# A helical minibinder against a lipoyl-binding domain

The starting design was a helical minibinder of 69 residues, and it had no well-defined position on its target, a lipoyl-binding domain-containing protein from Lactobacillales.

The target sequence, possibly a single domain of that protein: MQKEVLFPKLSEKIENGVVISLRKEIGEEIHKGEVLYEVETDKAVHEIESTDCGTVLEFKVEEGDTVTVGDVIGTIDEDGVDKNGCKN

The starting binder: NNNLLGKLSGAEIRRKLEKIYRITRKMMARIYDKVSKEKMEKIYEVIEEAIKKLSSRKLIRGILKIVFQ

Predicted starting complex, target first:
């Protein structure tokens, strides 16, 4: 099944950022702890790691887009990878 | 033996340039009426450098630095 990936609350004062890099391609596997994308805030560049394992199905944002906490970044399919023992 | 050292193919260069072009158009559409002529000139320099380096990351970060400074 698909799982939505949300832009997380990075700190109490950070509400948004700009996507500067998508580090995976559609159809590529992602594991827990791998960097999925980078976001620049007014303070710094943040490498956002996946909290889940799966296959990237879709990005709902593009590089250059502004994202706000809680926005859907994309979706992953956990079925094929989660059953292959992708545990942290 | 430069090709074995990770030199980009023509197709890869084309894909990276097309990506830079697409991102540039998108970002410019959002800021064109909010950016002074002086800042626009600096943004063109950022675009040139990003093309030279084939880096969308440098493109985006460079533009943001100018827009929010």
């Amino acid at each position: 099944m698909q799982k939505e990936v949300l832009f997380p609350k990075l700190s109490e004062k950070i509400e948004n950022g700009v996507v500067i890099s998508l580090r995976k391609e559609i159809g590529e596997e992602i594991h827990k702890g791998e960097v999925l994308y980078e976001v620049e805030t007014d303070k710094a560049v943040h490498e956002i790691e996946s909290t889940d394992c799966g296959t990237v199905l879709e990005f709902k944002v593009e590089e250059g887009d502004t994202v706000t906490v809680g926005d859907v970044i994309g979706t992953i399919d956990e079925d094929g990878v989660d059953k292959n023992g992708c545990k942290n | 033996n430069n090709n074995l050292l990770g030199k980009l193919s023509g197709a890869e260069i084309r894909r990276k340039l097309e990506k830079i072009y697409r991102i540039t158009r998108k970002m410019m559409a959002r800021i064109y009426d909010k950016v002074s002529k002086e800042k626009m000139e600096k943004i063109y320099e950022v675009i040139e450098e990003a093309i030279k380096k084939l880096s969308s990351r440098k493109l985006i970060r460079g533009i943001l630095k100018i827009v929010f400074q």

Every structure and every shift in binding described here came from computation, with nothing measured at the bench. Each mutant was built on the current lead, the best design up to that point, and compared with it. Residues belong to the binder unless marked as the target's.

## Ile60 to Ser, Arg61 to Lys

The first mutant changed two neighbors in helix 4, Ile60 to Ser and Arg61 to Lys, and predicted binding was weaker. It gave up a hydrophobic side chain and exchanged one positive group for another, but neither design could be placed reliably enough to show why that mattered.

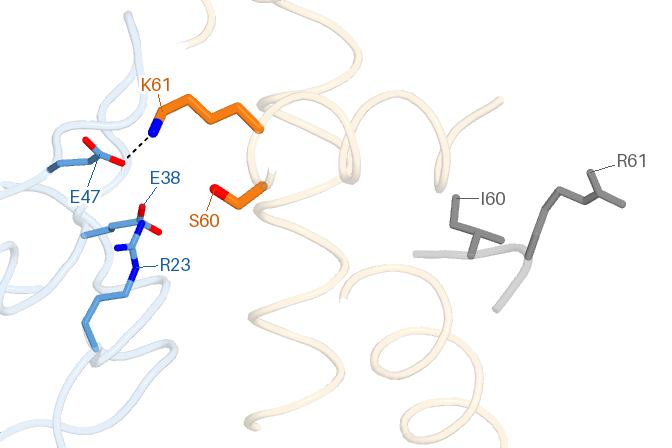
Ile60 to Ser and Arg61 to Lys, with the old binder laid onto the new pose: old side chains gray, new ones orange, and target Arg23, Glu38 and Glu47 blue. Dashes in these pictures mark polar contacts in a single prediction; some don't hold up in repeat predictions, and the text doesn't count them.

## Lys26 to Arg, Arg30 to Thr, Ile60 to Val

Combining Lys26 to Arg and Arg30 to Thr in helix 2 with Ile60 to Val was computed to be unfavorable. The binder lost a positive charge and some hydrophobic bulk, though with its placement still uncertain, no contact could be blamed.

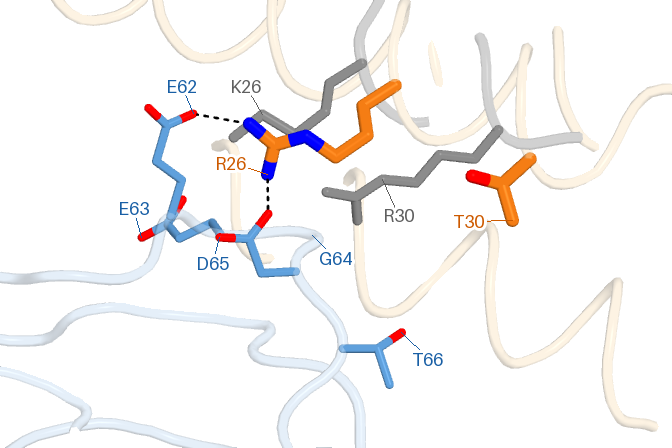
Lys26 to Arg and Arg30 to Thr, with target Glu62 through Thr66.

## Ser56 to Glu

Changing Ser56 to Glu in helix 4 weakened predicted binding. An extra negative charge may have suited this acidic target poorly, but there was no settled pose in which to check.

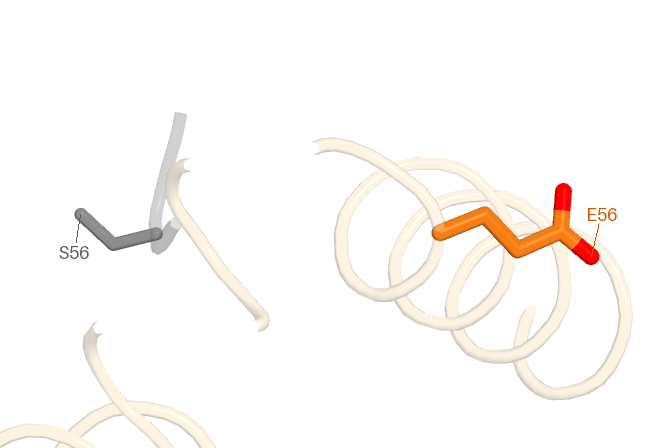
Ser56 to Glu, with the old binder laid onto the new pose and no target residue nearby.

## Ser56 to Thr

Changing Ser56 to Thr strengthened predicted binding. The binder now took a defined position, with Thr56 hydrogen-bonded to target Glu63. Threonine keeps serine's hydroxyl and adds a methyl group, which may have helped orient it toward a carboxylate that glutamate would repel. This mutant became the current lead.

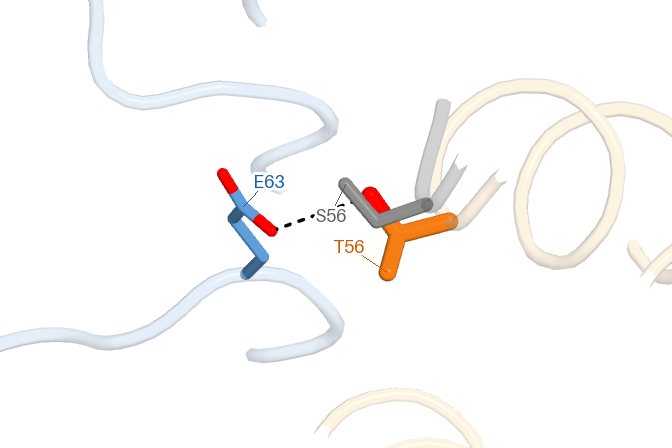
Ser56 to Thr, with target Glu63.

## Ile60 to Glu, Arg61 to Asn

With Ile60 to Glu and Arg61 to Asn, predicted binding was far weaker. Ile60 had rested against target Ile20, Glu63 and Gly64, while Arg61 had lain along target Ile20 and Val45 and formed a salt bridge with target Glu40. The mutant lost its defined placement, plausibly because it put an acid on a partly hydrophobic patch while removing a charge pair.

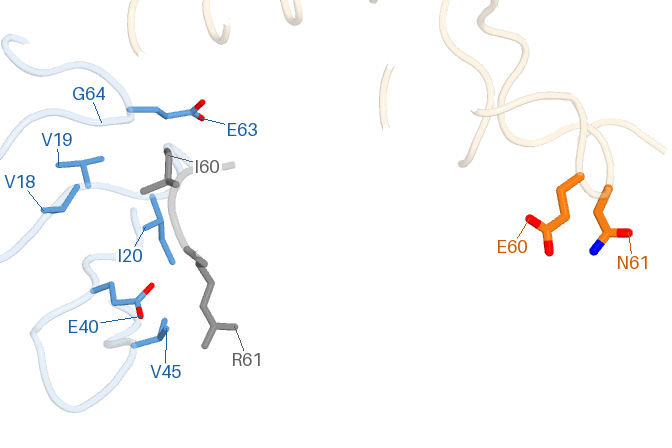
Ile60 to Glu and Arg61 to Asn, laid onto the earlier pose, with target Ile20, Glu40, Val45, Glu63 and Gly64.

## Phe68 to Trp

Near the end of helix 4, Phe68 to Trp was computed to be favorable. Phenylalanine had touched only target Asp42, whereas tryptophan spread across target Glu40, Thr41 and Asp42. The larger ring probably helped by covering more surface, and it was carried forward.

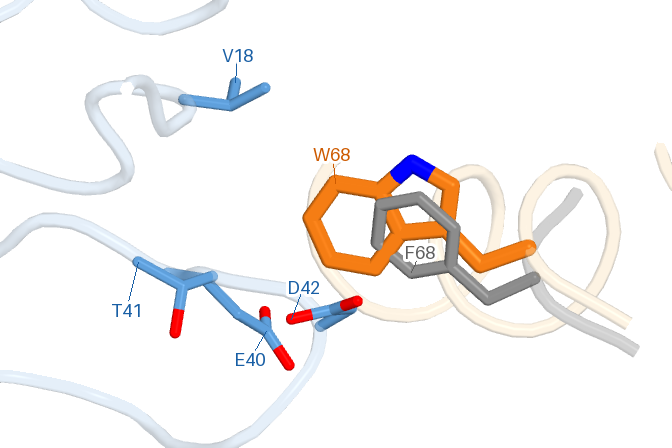
Phe68 to Trp, with target Val18, Glu40, Thr41 and Asp42.

## Ile23 to Gln, Arg61 to Lys

Pairing Ile23 to Gln with Arg61 to Lys made predicted binding much weaker. Ile23, in helix 2, had leaned on target Glu63, and Arg61 had engaged target Ile20, Glu40 and Val45. No reliable pose remained although net charge was unchanged, suggesting that side-chain shape and polarity also mattered.

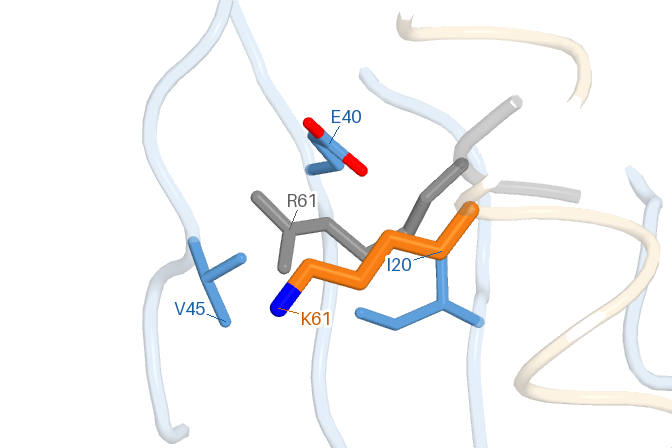
Arg61 to Lys, with target Ile20, Glu40 and Val45.

## Arg57 to Trp

The helix 4 replacement Arg57 to Trp was computed to be unfavorable. Arginine had formed a salt bridge with target Glu38, and tryptophan lay against target Ile20 instead. The hydrophobic contact apparently did not repay the lost charge pair.

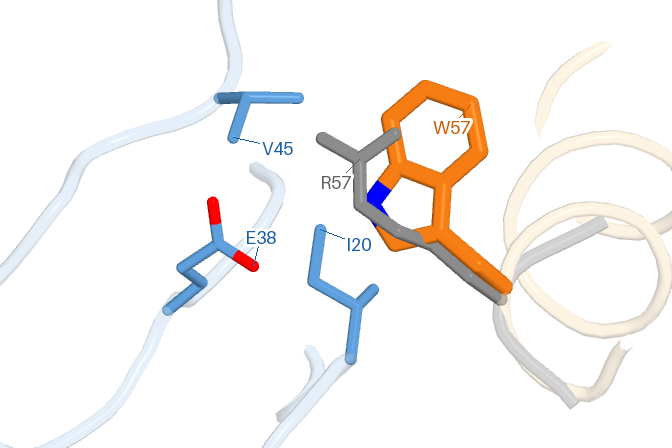
Arg57 to Trp, with target Ile20, Glu38 and Val45.

## Lys58 to Leu

One position along, Lys58 to Leu left predicted binding about the same. Neither side chain made lasting contact with the target, which probably explains the indifference. The current lead kept its lysine.

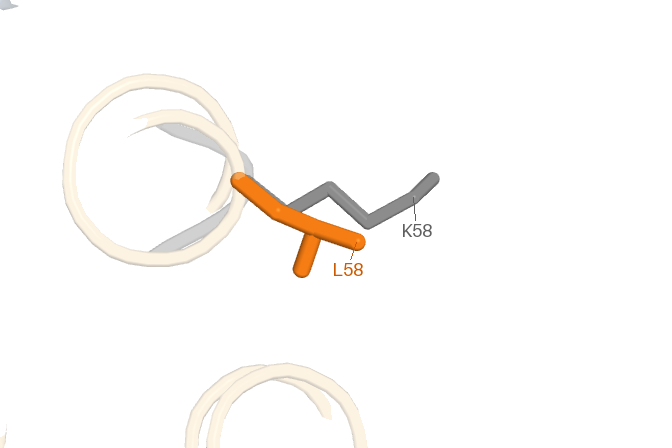
Lys58 to Leu, with no target residue close enough to draw.

## Arg30 to Gly, Ile60 to Val, Trp68 to Asn

A mutant carrying Arg30 to Gly, Ile60 to Val and Trp68 to Asn was predicted to bind more weakly. Glycine gave up a hydrogen bond to the backbone of target Gly64, and asparagine lost the ring's contacts with target Glu40 through Asp42. Valine kept the same partners as isoleucine, so the other two replacements looked the likelier causes, though none was tested alone.

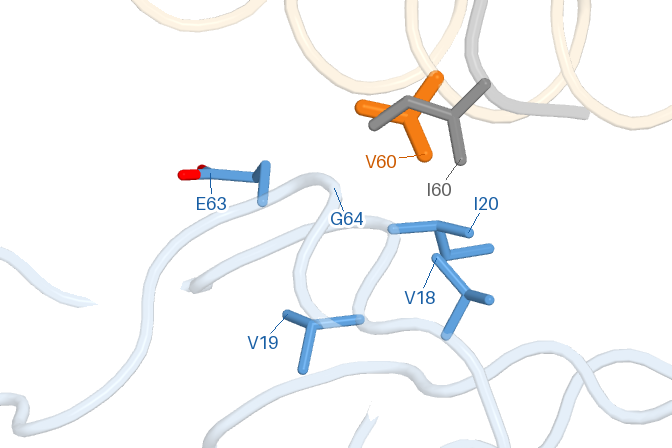
Ile60 to Val, with target Val18, Val19, Ile20, Glu63 and Gly64.

## Glu12 to Gln, Tyr21 to Glu, Ser55 to Asp

Glu12 to Gln and Tyr21 to Glu in helix 2, together with Ser55 to Asp in a loop, were computed to be favorable. None of these positions touched the target consistently before or after, so the contacts did not explain the gain. All three replacements entered the current lead.

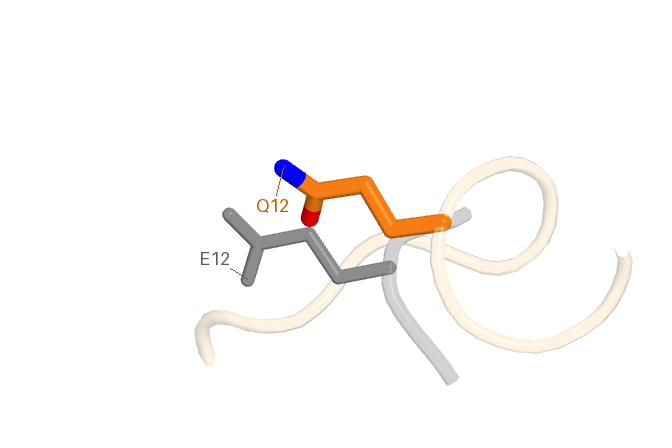
Glu12 to Gln, with no target residue in range.

## Ile60 to Trp, Arg61 to Asp, Leu64 to Tyr

In helix 4, Ile60 to Trp, Arg61 to Asp and Leu64 to Tyr sharply weakened predicted binding. Leu64 had sat against target Val18 and Glu40, beside the patch held by Ile60 and Arg61. The binder no longer found a clear position. Two bulky rings may have crowded that surface, and aspartate would have faced target Glu40 with a like charge.

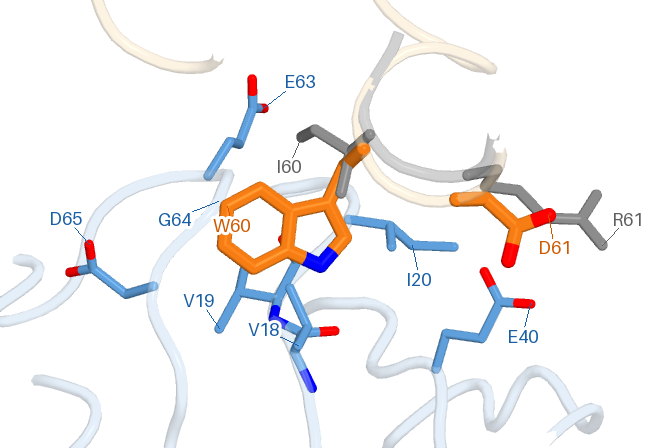
Ile60 to Trp and Arg61 to Asp, laid onto the earlier pose, with target Val18, Ile20, Glu40, Glu63 and Gly64.

## Ile23 to Leu

After Ile23 to Leu, predicted binding was weaker. Isoleucine had packed against target Glu63, but leucine only grazed target Glu63 and Gly64. Nearby, Met27 lost its contact with target Gly64 and Lys26 gained one. Since leucine and isoleucine are isomers, the position of the branch probably affected the fit.

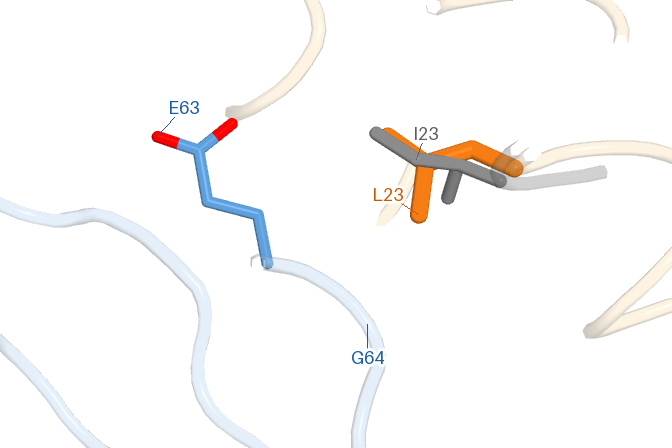
Ile23 to Leu, with target Glu63 and Gly64.

## Arg61 to Lys

On its own, Arg61 to Lys was computed to be unfavorable. Lysine still touched target Ile20 but lost target Val45 and the salt bridge to target Glu40. Arg30 also moved its hydrogen bond from the backbone of target Gly64 to target Thr66. Arginine's longer reach and flat guanidinium group seemed to supply something at position 61 that charge alone could not.

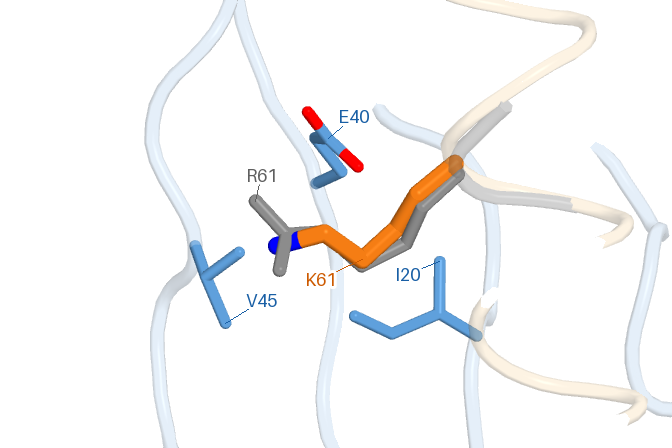
Arg61 to Lys, with target Ile20, Glu40 and Val45.

## Ile23 to Val, Lys42 to Glu

When Ile23 to Val was joined by Lys42 to Glu in helix 3, predicted binding grew stronger. Valine, branched at the same carbon as isoleucine, stayed against target Glu63, while position 42 had no persistent target contact in either form. Lys26 gained packing against target Gly64, and Arg30 lost a salt bridge to target Asp65. These mixed changes did not reveal which replacement helped, and both were kept.

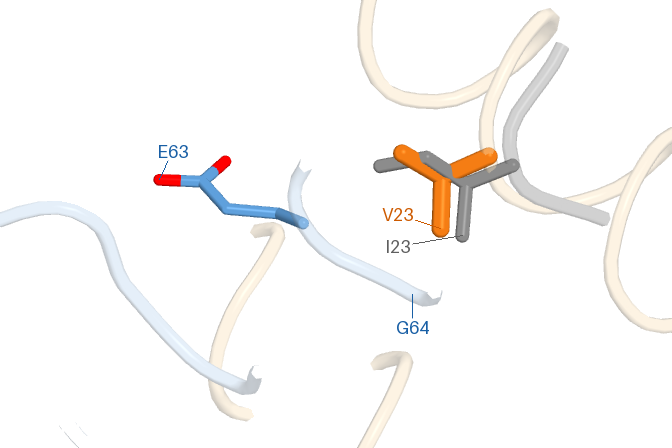
Ile23 to Val, with target Glu63 and Gly64.

## Arg22 to Asp, Val23 to Lys, Arg61 to Glu

The combination of Arg22 to Asp, Val23 to Lys and Arg61 to Glu was computed to be strongly unfavorable. Arg22 had paired with target Glu62 and Arg61 with target Glu40, so two attractions presumably became repulsions. A long, charged side chain also took the place of the compact valine beside target Glu63, and the binder's placement became uncertain.

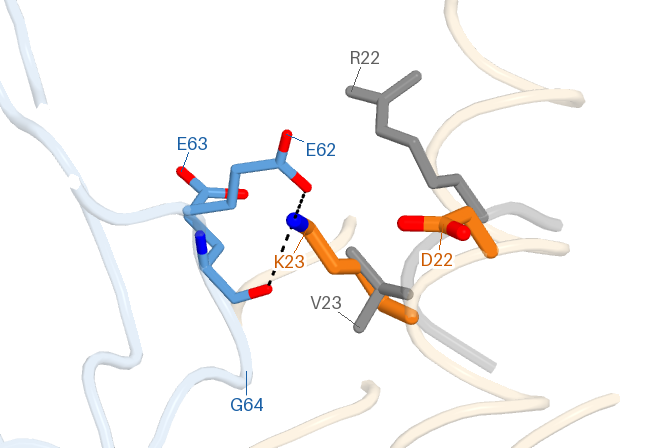
Val23 to Lys and Arg22 to Asp, with target Glu62, Glu63 and Gly64.

## Val23 to Thr, Lys26 to Tyr, Arg57 to Trp

Val23 to Thr, Lys26 to Tyr and Arg57 to Trp together gave far weaker predicted binding. Lys26 had formed salt bridges with target Glu62 and Asp65 and a hydrogen bond to the backbone of target Glu63, while Arg57 had paired with target Glu38. Neutral aromatic rings could not replace those salt bridges, and threonine made a packing position more polar. Any of these may have contributed to the loss of a defined pose.

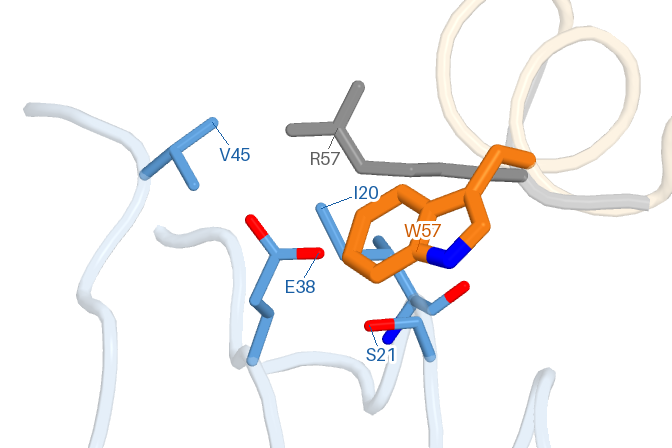
Arg57 to Trp, laid onto the earlier pose, with target Ile20, Ser21, Glu38 and Val45.

## Arg22 to Ala, Leu64 to Pro

With Arg22 to Ala and Leu64 to Pro, the binder was predicted to hold on much more weakly. Alanine removed the salt bridge to target Glu62. Proline removed the leucine that met target Val18 and Glu40 and, lacking a backbone amide hydrogen, probably disturbed helix 4. No dependable placement emerged.

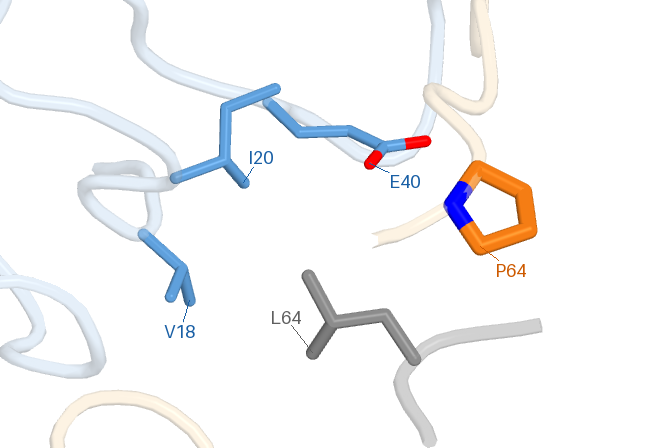
Leu64 to Pro, laid onto the earlier pose, with target Val18, Ile20 and Glu40.

## The final design and what the target wanted

The best design overall was the mutant that added Ile23 to Val and Lys42 to Glu. It also carried Ser56 to Thr, Phe68 to Trp, Glu12 to Gln, Tyr21 to Glu and Ser55 to Asp. Its predicted binding was far stronger than that of the starting design, and its interface was modelled with confidence.

The final binder: NNNLLGKLSGAQIRRKLEKIERVTRKMMARIYDKVSKEKMEEIYEVIEEAIKKLDTRKLIRGILKIVWQ

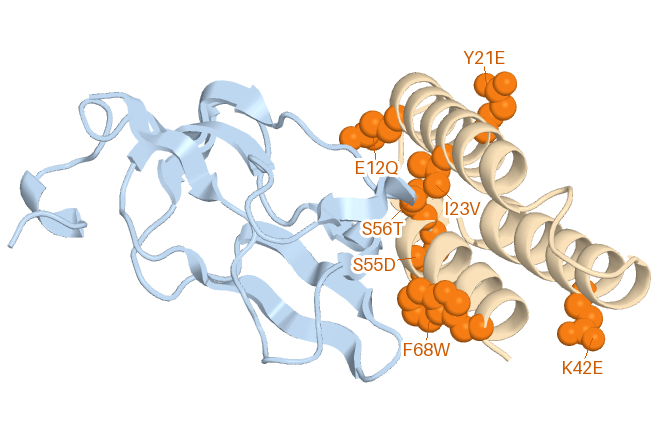
The whole final complex, with the target pale blue, the binder pale orange and the side chains that differ from the start as orange spheres.

The predictions favored two helices that covered a small hydrophobic patch and met the surrounding acids with positive charges. Helix 2 faced the target's stretch from Glu62 to Thr66. There Lys19 paired with target Glu63, Arg22 with target Glu62, and Lys26 with target Glu62 and Asp65. Met27 rested on target Gly64, and Arg30 hydrogen-bonded to that glycine's backbone and to target Thr66. Position 23 appeared to suit a beta-branched hydrophobic residue, valine or isoleucine.

Helix 4 lay across the target's strands. The predictions favored aliphatic Ile60 and Leu64 over target Ile20 and Val18, arginines at 57 and 61 reaching target Glu38 and Glu40, and a broad tryptophan at 68 covering target Val18 and Glu40 through Asp42. Threonine was preferred to serine or glutamate at 56, although its hydrogen bond was not among the final contacts.

Single replacements argued against lysine at 61, leucine at 23 and tryptophan at 57. Combined replacements, where blame was less certain, argued against acids facing the target's acids, polar or bulky residues on the hydrophobic patch, and proline within helix 4. Every steep fall in predicted binding involved replacing at least one salt-bridging arginine along with a hydrophobic contact residue, so the predictions favored preserving both.